# Fitting a nanobody to a bacterial pleckstrin homology domain

The site on this pleckstrin homology domain-containing protein from Humibacillus sp. DSM 29435 posed a problem of mixed chemistry. An aspartate-rich stretch at the N-terminus ran into a hydrophobic strand, with a helix nearby, so one nanobody had to accommodate charged groups, nonpolar side chains and exposed backbone. All structures and binding outcomes here were predicted by a model, and none was measured experimentally.

Target sequence: MDRVGDVLTDDEDLVAIVATFQRLIAVTSRRLLLLEKSGDYSVIRNNQISSIEVSDGRGQEKFLKIYFGGGLSRTISVPGKRQATAIVSAAAR

Starting nanobody: QVQLVESGGGLVQAEGSLRLSCLVSGDIPPVYIAGWYRQAPGKQREFVARITSGGTTYYADSVRGRFTISKDNSKKTLYLQMGSLQPEDTAVYYCRLVSLTPYWGQGTQVTVSS

Predicted complex (target, then binder):
């Protein structure tokens, strides 16, 4: 949580934040940010996302498989449907 | 759902101080970023300050050292303490909270006279 401000610019609008056990997921007007507890972070630009697949995990958990440039993908987990919907809706803007 | 209501705006002389409040009502999520934005006549909205649910603060360069963002979780209230106010700080100030979705307040007018 406390590290998200370090990667935002003044003119970048934060649209959604989702906390999971493993990481903080932030969606801005321009980027999807995956912030790890280690302090490392990954950036996927919104305009490079081609699709997002949502699938069920254990219990209410959802998996998001995010496809971007060159056949690459990244899979993340979120605790429930509301969080999955927030990320998908924010990234589709 | 969340509602934000700003208060505390008004007319103040240059070099003066003012404290804005933002009352947050409804189902406040445990993880969020809250903040203040402002818009002067004829200008684009600009970032002023933000605070995370964990208490970490960030400021625009134009207000750093003069303004302080804070919150009181028990009162569900976000604050902006504005000091050393100048005429260029004149604007409508908006409270914002972002969690699964962004929320905006209606704004409060701050006018700094010389």
């Amino acid at each position: 949580m406390d590290r998200v401000g370090d990667v935002l610019t003044d003119d970048e609008d934060l649209v959604a934040i989702v906390a999971t056990f493993q990481r903080l997921i932030a969606v801005t007007s321009r980027r999807l940010l995956l912030l790890e507890k280690s302090g490392d972070y990954s950036v996927i630009r919104n305009n490079q996302i081609s699709s997002i697949e949502v699938s069920d995990g254990r219990g209410q958990e959802k998996f998001l498989k995010i496809y971007f440039g060159g056949g690459l993908s990244r899979t993340i987990s979120v605790p429930g449907k509301r969080q999955a919907t927030a990320i998908v809706s924010a990234a589709a803007r | 759902q969340v509602q934000l209501v700003e208060s505390g705006g008004g007319l103040v002389q240059a070099e003066g101080s003012l404290r804005l409040s933002c009352l947050v009502s409804g189902d406040i999520p445990p993880v969020y970023i809250a903040g203040w934005y402002r818009q002067a006549p004829g200008k684009q909205r600009e970032f002023v300050a933000r605070i995370t649910s964990g208490g970490t603060t960030y400021y625009a360069d134009s207000v750093r050292g003069r303004f302080t963002i804070s919150k009181d979780n028990s009162k569900k209230t976000l604050y902006l303490q504005m000091g050393s106010l100048q005429p260029e700080d004149t604007a409508v100030y908006y409270c914002r909270l972002v969690s699964l979705t962004p929320y905006w307040g209606q704004g409060t007018q701050v006018t700094v006279s010389s």

Residues are numbered sequentially along each chain, not by an antibody convention. At the start, the nanobody's CDR1 lay against target V4, L14, I17 and A19, while CDR2 met target D2 and G5. CDR3 followed the strand from target L14 to I17 and reached the helix at R82, Q83 and A86. Each mutant was made from, and compared with, the parent sequence, meaning the best design up to that point.

## 1. R50Y

R50Y greatly reduced predicted binding. Nanobody R50, in CDR2, had only grazed target L8, T9 and E12, and the model could not place the mutant reliably. A flexible cation may have suited this acidic loop better than a rigid, neutral ring.

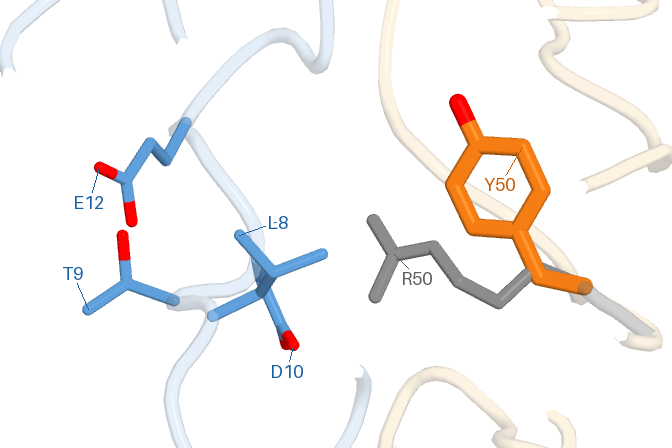
R50Y laid onto the earlier design's pose near target L8, T9, D10 and E12, with the old side chain gray, the new one orange and target residues blue. In every panel, a dashed line is a polar contact in that particular model; only those that persist from model to model count as bonds in the text.

## 2. S53L

The S53L mutant was much less likely to bind, by the model. The CDR2 serine had made only glancing contact with target M1, and leucine gave no dependable complex. That faint contact did not explain so large a loss.

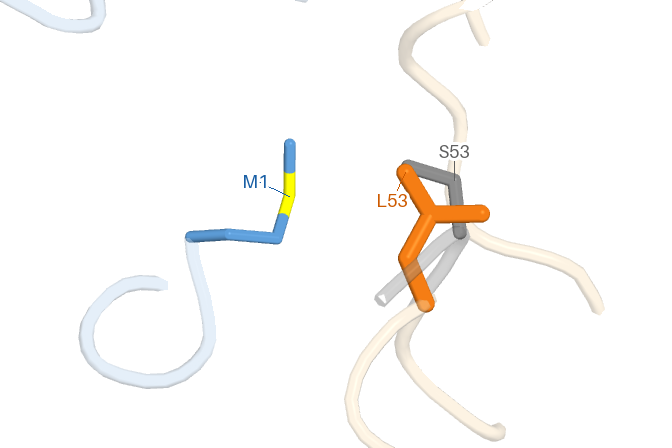
S53L beside target M1.

## 3. S99L

S99L was predicted to be severely damaging. In CDR3, S99 had formed a main-chain hydrogen bond with the backbone of target I17, whereas the mutant's placement was uncertain. Leucine has the same backbone groups, so its bulk may have kept the two chains from approaching closely.

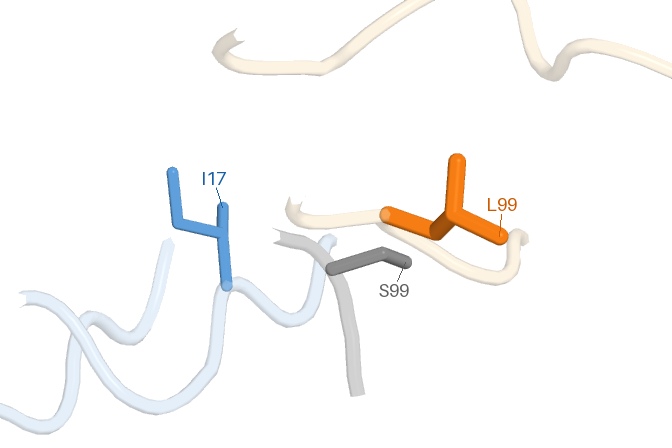
S99L next to target I17.

## 4. L100Y

With L100Y, predicted binding fell sharply. The CDR3 leucine had rested against target R82, Q83 and A86, and no convincing arrangement emerged for tyrosine. A longer, flatter side chain ending in a hydroxyl may have fitted this helix surface poorly.

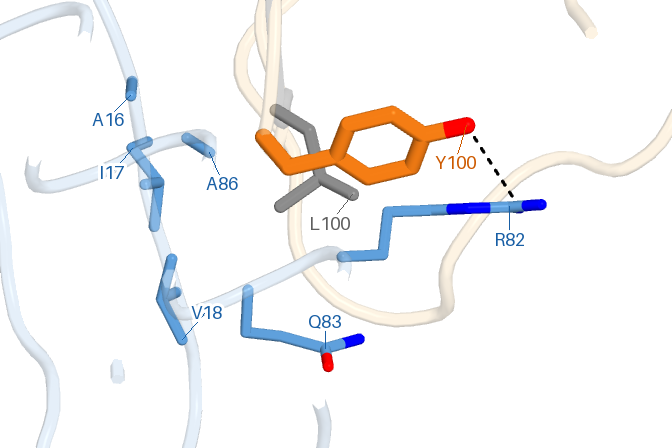
L100Y among target A16, I17, V18, R82, Q83 and A86.

## 5. T56R

T56R was predicted to be advantageous. The CDR2 threonine had touched and hydrogen-bonded to target D2. Arginine kept the contact without that bond and came near the like charge of target R3, while nanobody Y58 gained hydrogen bonds to the side chain and backbone of target D6. Those bonds, and a positive charge among aspartates, plausibly outweighed the repulsion. T56R entered the parent sequence.

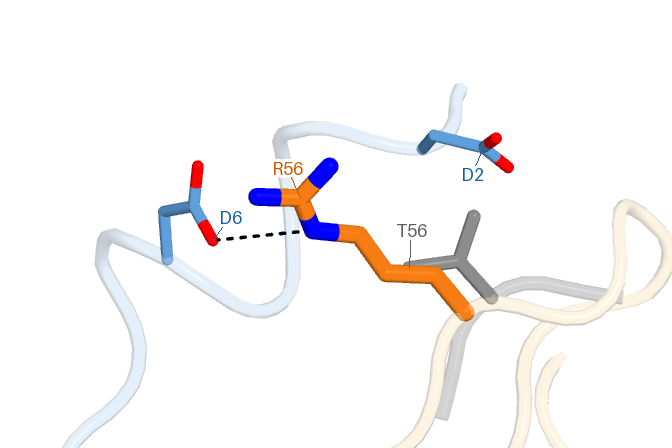
T56R near target D2 and D6.

## 6. Y58N

Y58N improved predicted binding further. The CDR2 tyrosine had lain against target G5 and D6, bonding to both the backbone and side chain of D6. Asparagine retained the G5 contact and the side-chain bond. Nanobody R50 also gained a hydrogen bond to the backbone of target G5, and nanobody R56 settled against D6, suggesting that the smaller amide let its neighbors move in. The mutation was kept.

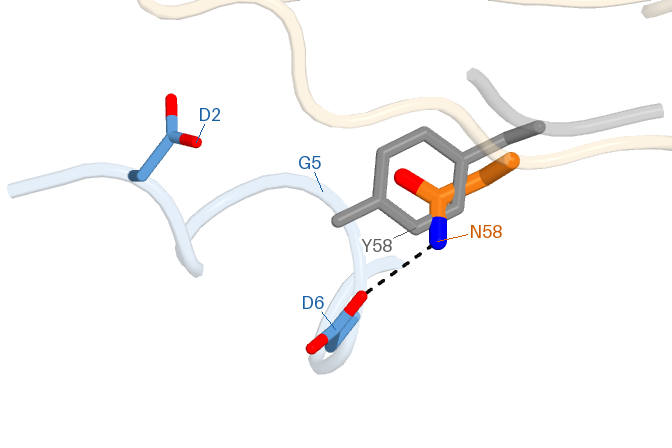
Y58N with target D2, G5 and D6.

## 7. R56Y

R56Y was predicted to be tolerated, with no clear gain. By now nanobody R56 touched target D2, R3 and D6, with a backbone hydrogen bond to D2 and a salt bridge to D6. Tyrosine covered the same residues and hydrogen-bonded to R3 and D6, and nanobody P102 gained contact with target V15. Losing the salt bridge may have been offset by the new bonds and relief from repulsion by R3. The parent sequence kept arginine.

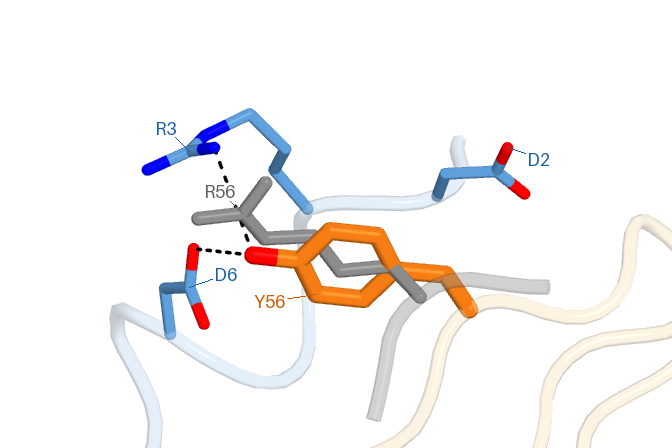
R56Y against target D2, R3 and D6.

## 8. N58D

By the model, N58D made the nanobody far less likely to bind. Where asparagine had contacted target G5 and bonded to D6, aspartate merely brushed G5. The supporting contacts from nanobody R50 to target G5 and from nanobody R56 to target D6 also disappeared. The two side chains are nearly the same size, so the likely cause was replacing a hydrogen-bond donor with a negative charge facing D6.

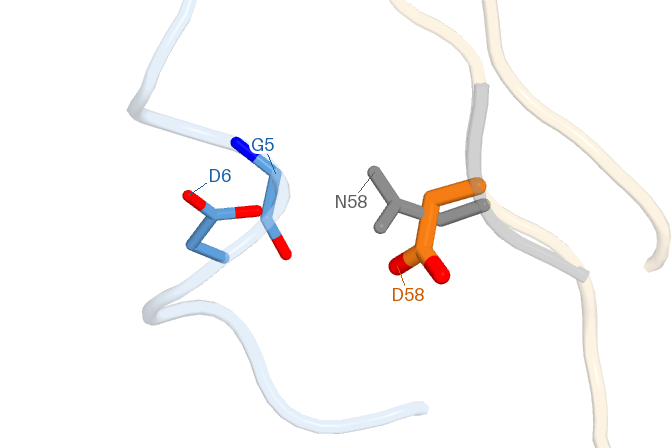
N58D beside target G5 and D6.

## 9. Y32L

Predicted binding was heavily reduced by Y32L. This CDR1 tyrosine had scarcely reached target I17, yet the mutant could not be positioned with confidence. The contacts offered no explanation, though the ring might have supported the nanobody's own loops.

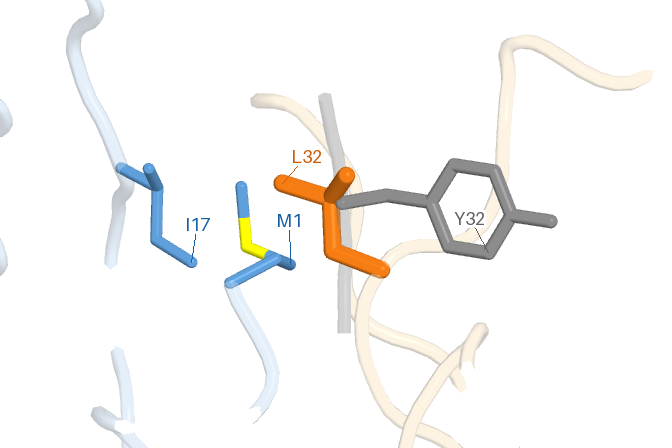
Y32L near target M1 and I17.

## 10. N58P

The model rated N58P as highly damaging. Asparagine's contact with target G5 and hydrogen bond to D6 gave way to a complex too uncertain to interpret. Proline cannot donate a hydrogen bond and restricts the backbone, and either property could have mattered.

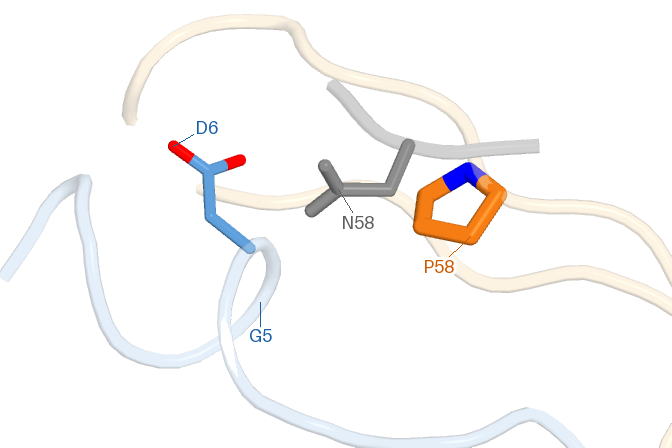
N58P with target G5 and D6.

## 11. V98I

V98I left the nanobody much less likely to bind, by the model. The CDR3 valine had nestled against target L14, V15 and A16. Isoleucine retained L14 and A16 but lost V15, and nanobody L100 lost target A86. One extra carbon was apparently enough to shift a closely fitted loop.

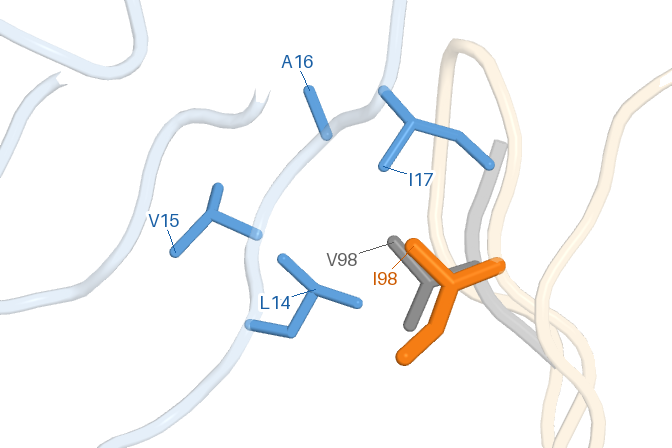
V98I along target L14, V15, A16 and I17.

## 12. I33F

I33F caused a large drop in predicted binding. The CDR1 isoleucine had sat against target V4, L14 and I17, and phenylalanine touched all of these plus G5. The contacts therefore did not explain the loss, although the ring may have crowded a space suited to isoleucine.

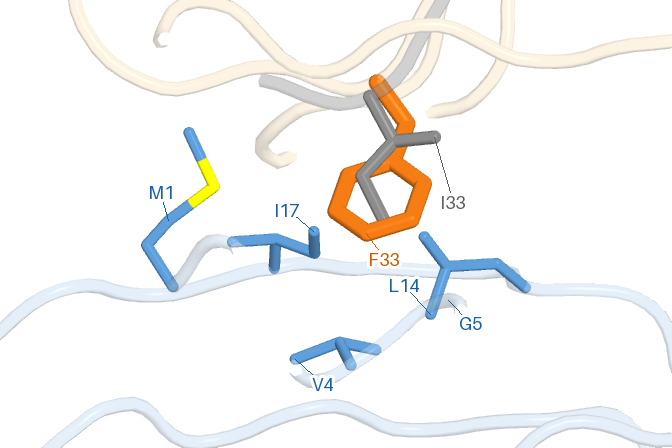
I33F among target M1, V4, G5, L14 and I17.

## 13. N58E

For N58E, the predicted damage was severe. Glutamate kept asparagine's contact with target G5 but not its bond to D6. Nanobody R56 gained a hydrogen bond to the backbone of target D2 but lost its packing against D6, and nanobody R50 lost its bond to target G5. The resemblance to N58D supported the inference that negative charge was unwelcome here.

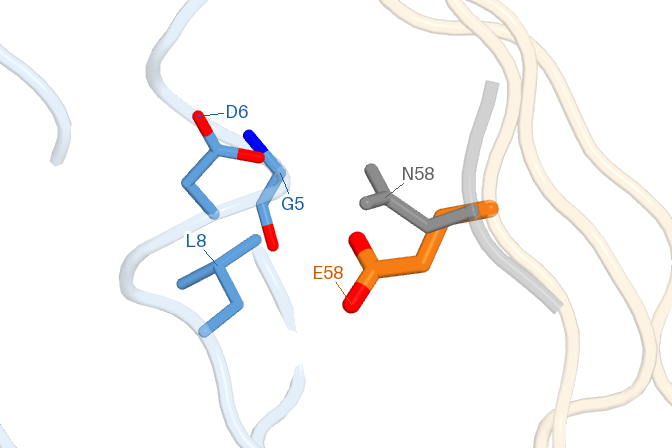
N58E near target G5, D6 and L8.

## 14. R56A/N58R

The R56A/N58R mutant had greatly reduced predicted binding. Nanobody A56 touched only target D2, giving up arginine's contacts with R3 and D6, including the salt bridge. Nanobody R58 left target G5 and D6 for a salt bridge with D10. Elsewhere, nanobody R50 gained a bond to the backbone of target L8, and nanobody L100 lost target A86. Abandoning D6 may have cost more than reaching D10 returned, but neither mutation was tested alone.

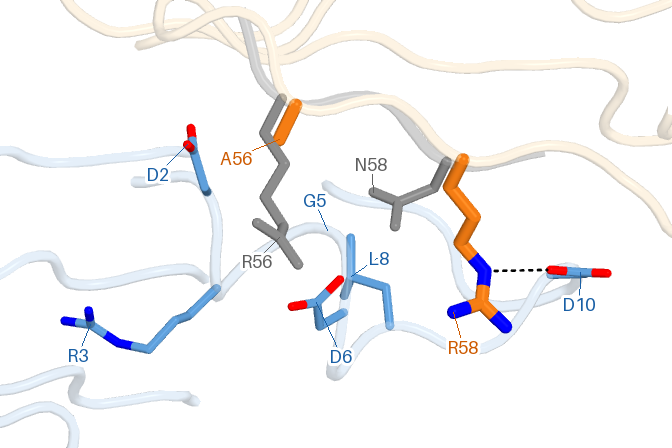
R56A/N58R with target D2, R3, G5, D6, L8 and D10.

## 15. S99V

By the model, S99V was far less likely to bind than the parent sequence. Serine had been paired through its backbone with target I17, but valine, like leucine earlier, yielded no trustworthy complex. Together they suggested little room for a branched, nonpolar side chain.

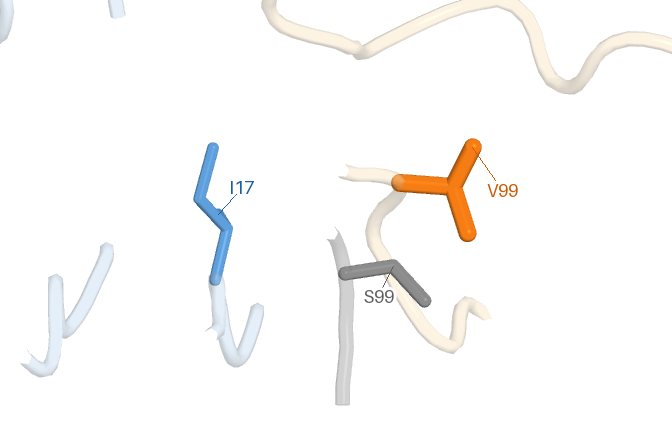
S99V next to target I17.

## 16. S99G/T101S

Predicted binding improved with S99G/T101S, both in CDR3. Glycine preserved the main-chain bond to target I17, and S101, like the threonine before it, only skimmed target V15. Nanobody V31 gained contact with target I17, and nanobody P102 with target V15. Less bulk may have let the loop sit closer, though the mutations' separate contributions were unknown. Both joined the parent sequence.

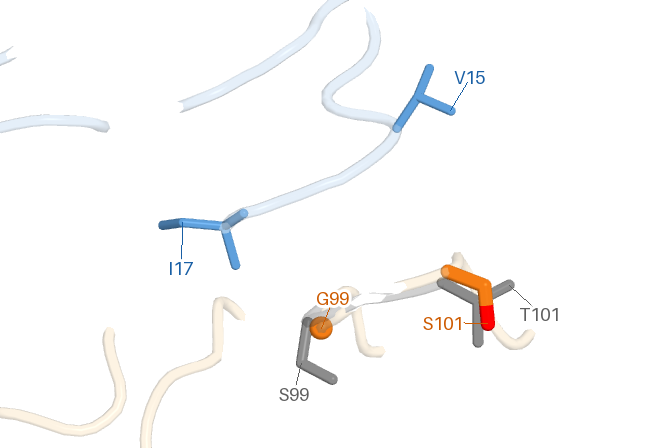
S99G/T101S beside target V15 and I17.

## 17. G54R

G54R left predicted binding essentially unchanged. The CDR2 glycine had hardly reached target D2, whereas arginine lay against both M1 and D2. Nanobody V31 and T52 lost their own contacts with target M1, so the mutation seemed to trade one set of contacts for another. It was not carried forward.

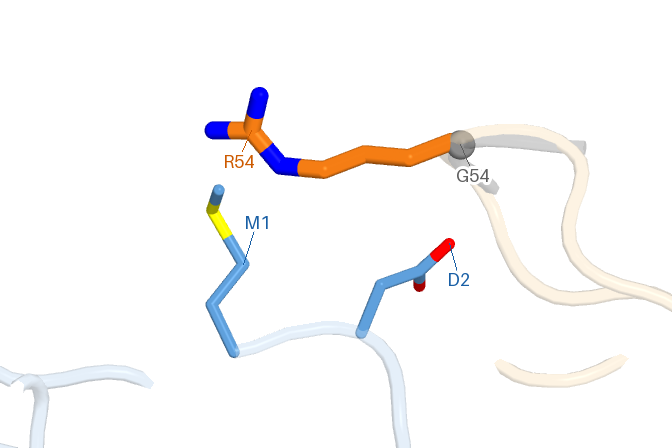
G54R against target M1 and D2.

## 18. T52N/R96N

T52N/R96N made the nanobody more likely to bind, by the model. In CDR2, T52 had touched target M1 and D2 and bonded to the D2 side chain, while N52 stayed against D2 and bonded to its backbone. In CDR3, R96 had bonded to the backbone of target L14, but N96 made no lasting target contact. Nanobody framework residue R45 gained a salt bridge with target D13, while nanobody V31 and R56 lost packing against target M1 and D2, respectively. A small repositioning toward D13 may have helped, but neither mutation could be credited individually. Both were kept.

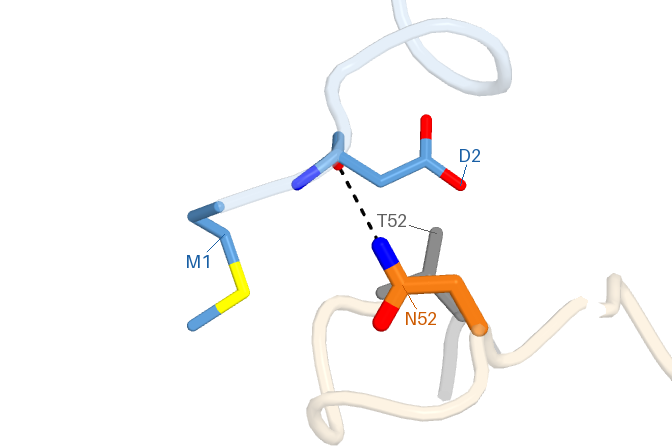
T52N near target M1 and D2.

## The resulting design

The best design carried T52N/T56R/Y58N/R96N/S99G/T101S. Its interface was modelled with confidence, and its predicted binding was greatly improved over the start.

Final nanobody: QVQLVESGGGLVQAEGSLRLSCLVSGDIPPVYIAGWYRQAPGKQREFVARINSGGRTNYADSVRGRFTISKDNSKKTLYLQMGSLQPEDTAVYYCNLVGLSPYWGQGTQVTVSS

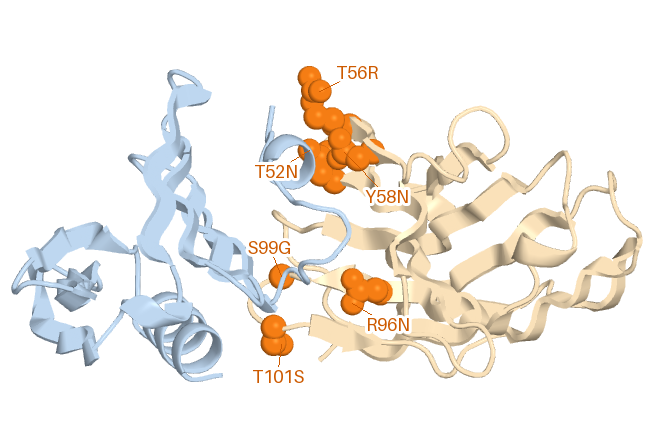
The whole final complex, with the target pale blue, the nanobody pale orange and side chains differing from the start as orange spheres.

## What this target wants from a binder

Along the target's hydrophobic strand and neighboring helices, the predictions favored compact aliphatic side chains. Nanobody I33 met target V4, L14 and I17, nanobody V98 covered target L14 to A16, and nanobody L100 lay against target R82, Q83 and A86. Each enlargement tried at these positions sharply reduced predicted binding. Nanobody V31 and P102 completed this surface. Position 99 paired with the backbone of target I17, and the model preferred serine or glycine there, the latter tested only with T101S, over leucine or valine.

At the acidic N-terminal stretch, the predictions favored hydrogen-bond donors and well-placed positive charge. Target D6 was best served by a small, neutral amide at nanobody position 58, with arginine or tyrosine at 56. Nanobody R50 and N52 bonded to the backbone of target G5 and D2, respectively, while framework R45 paired with target D13 and framework F47 rested against target D10.

The predictions argued against acids or proline at nanobody position 58, and against R50Y, S53L and Y32L, even though those last residues had seemed peripheral. Overall, they favored a close fit along the strand and direct polar contacts to D6 over added bulk.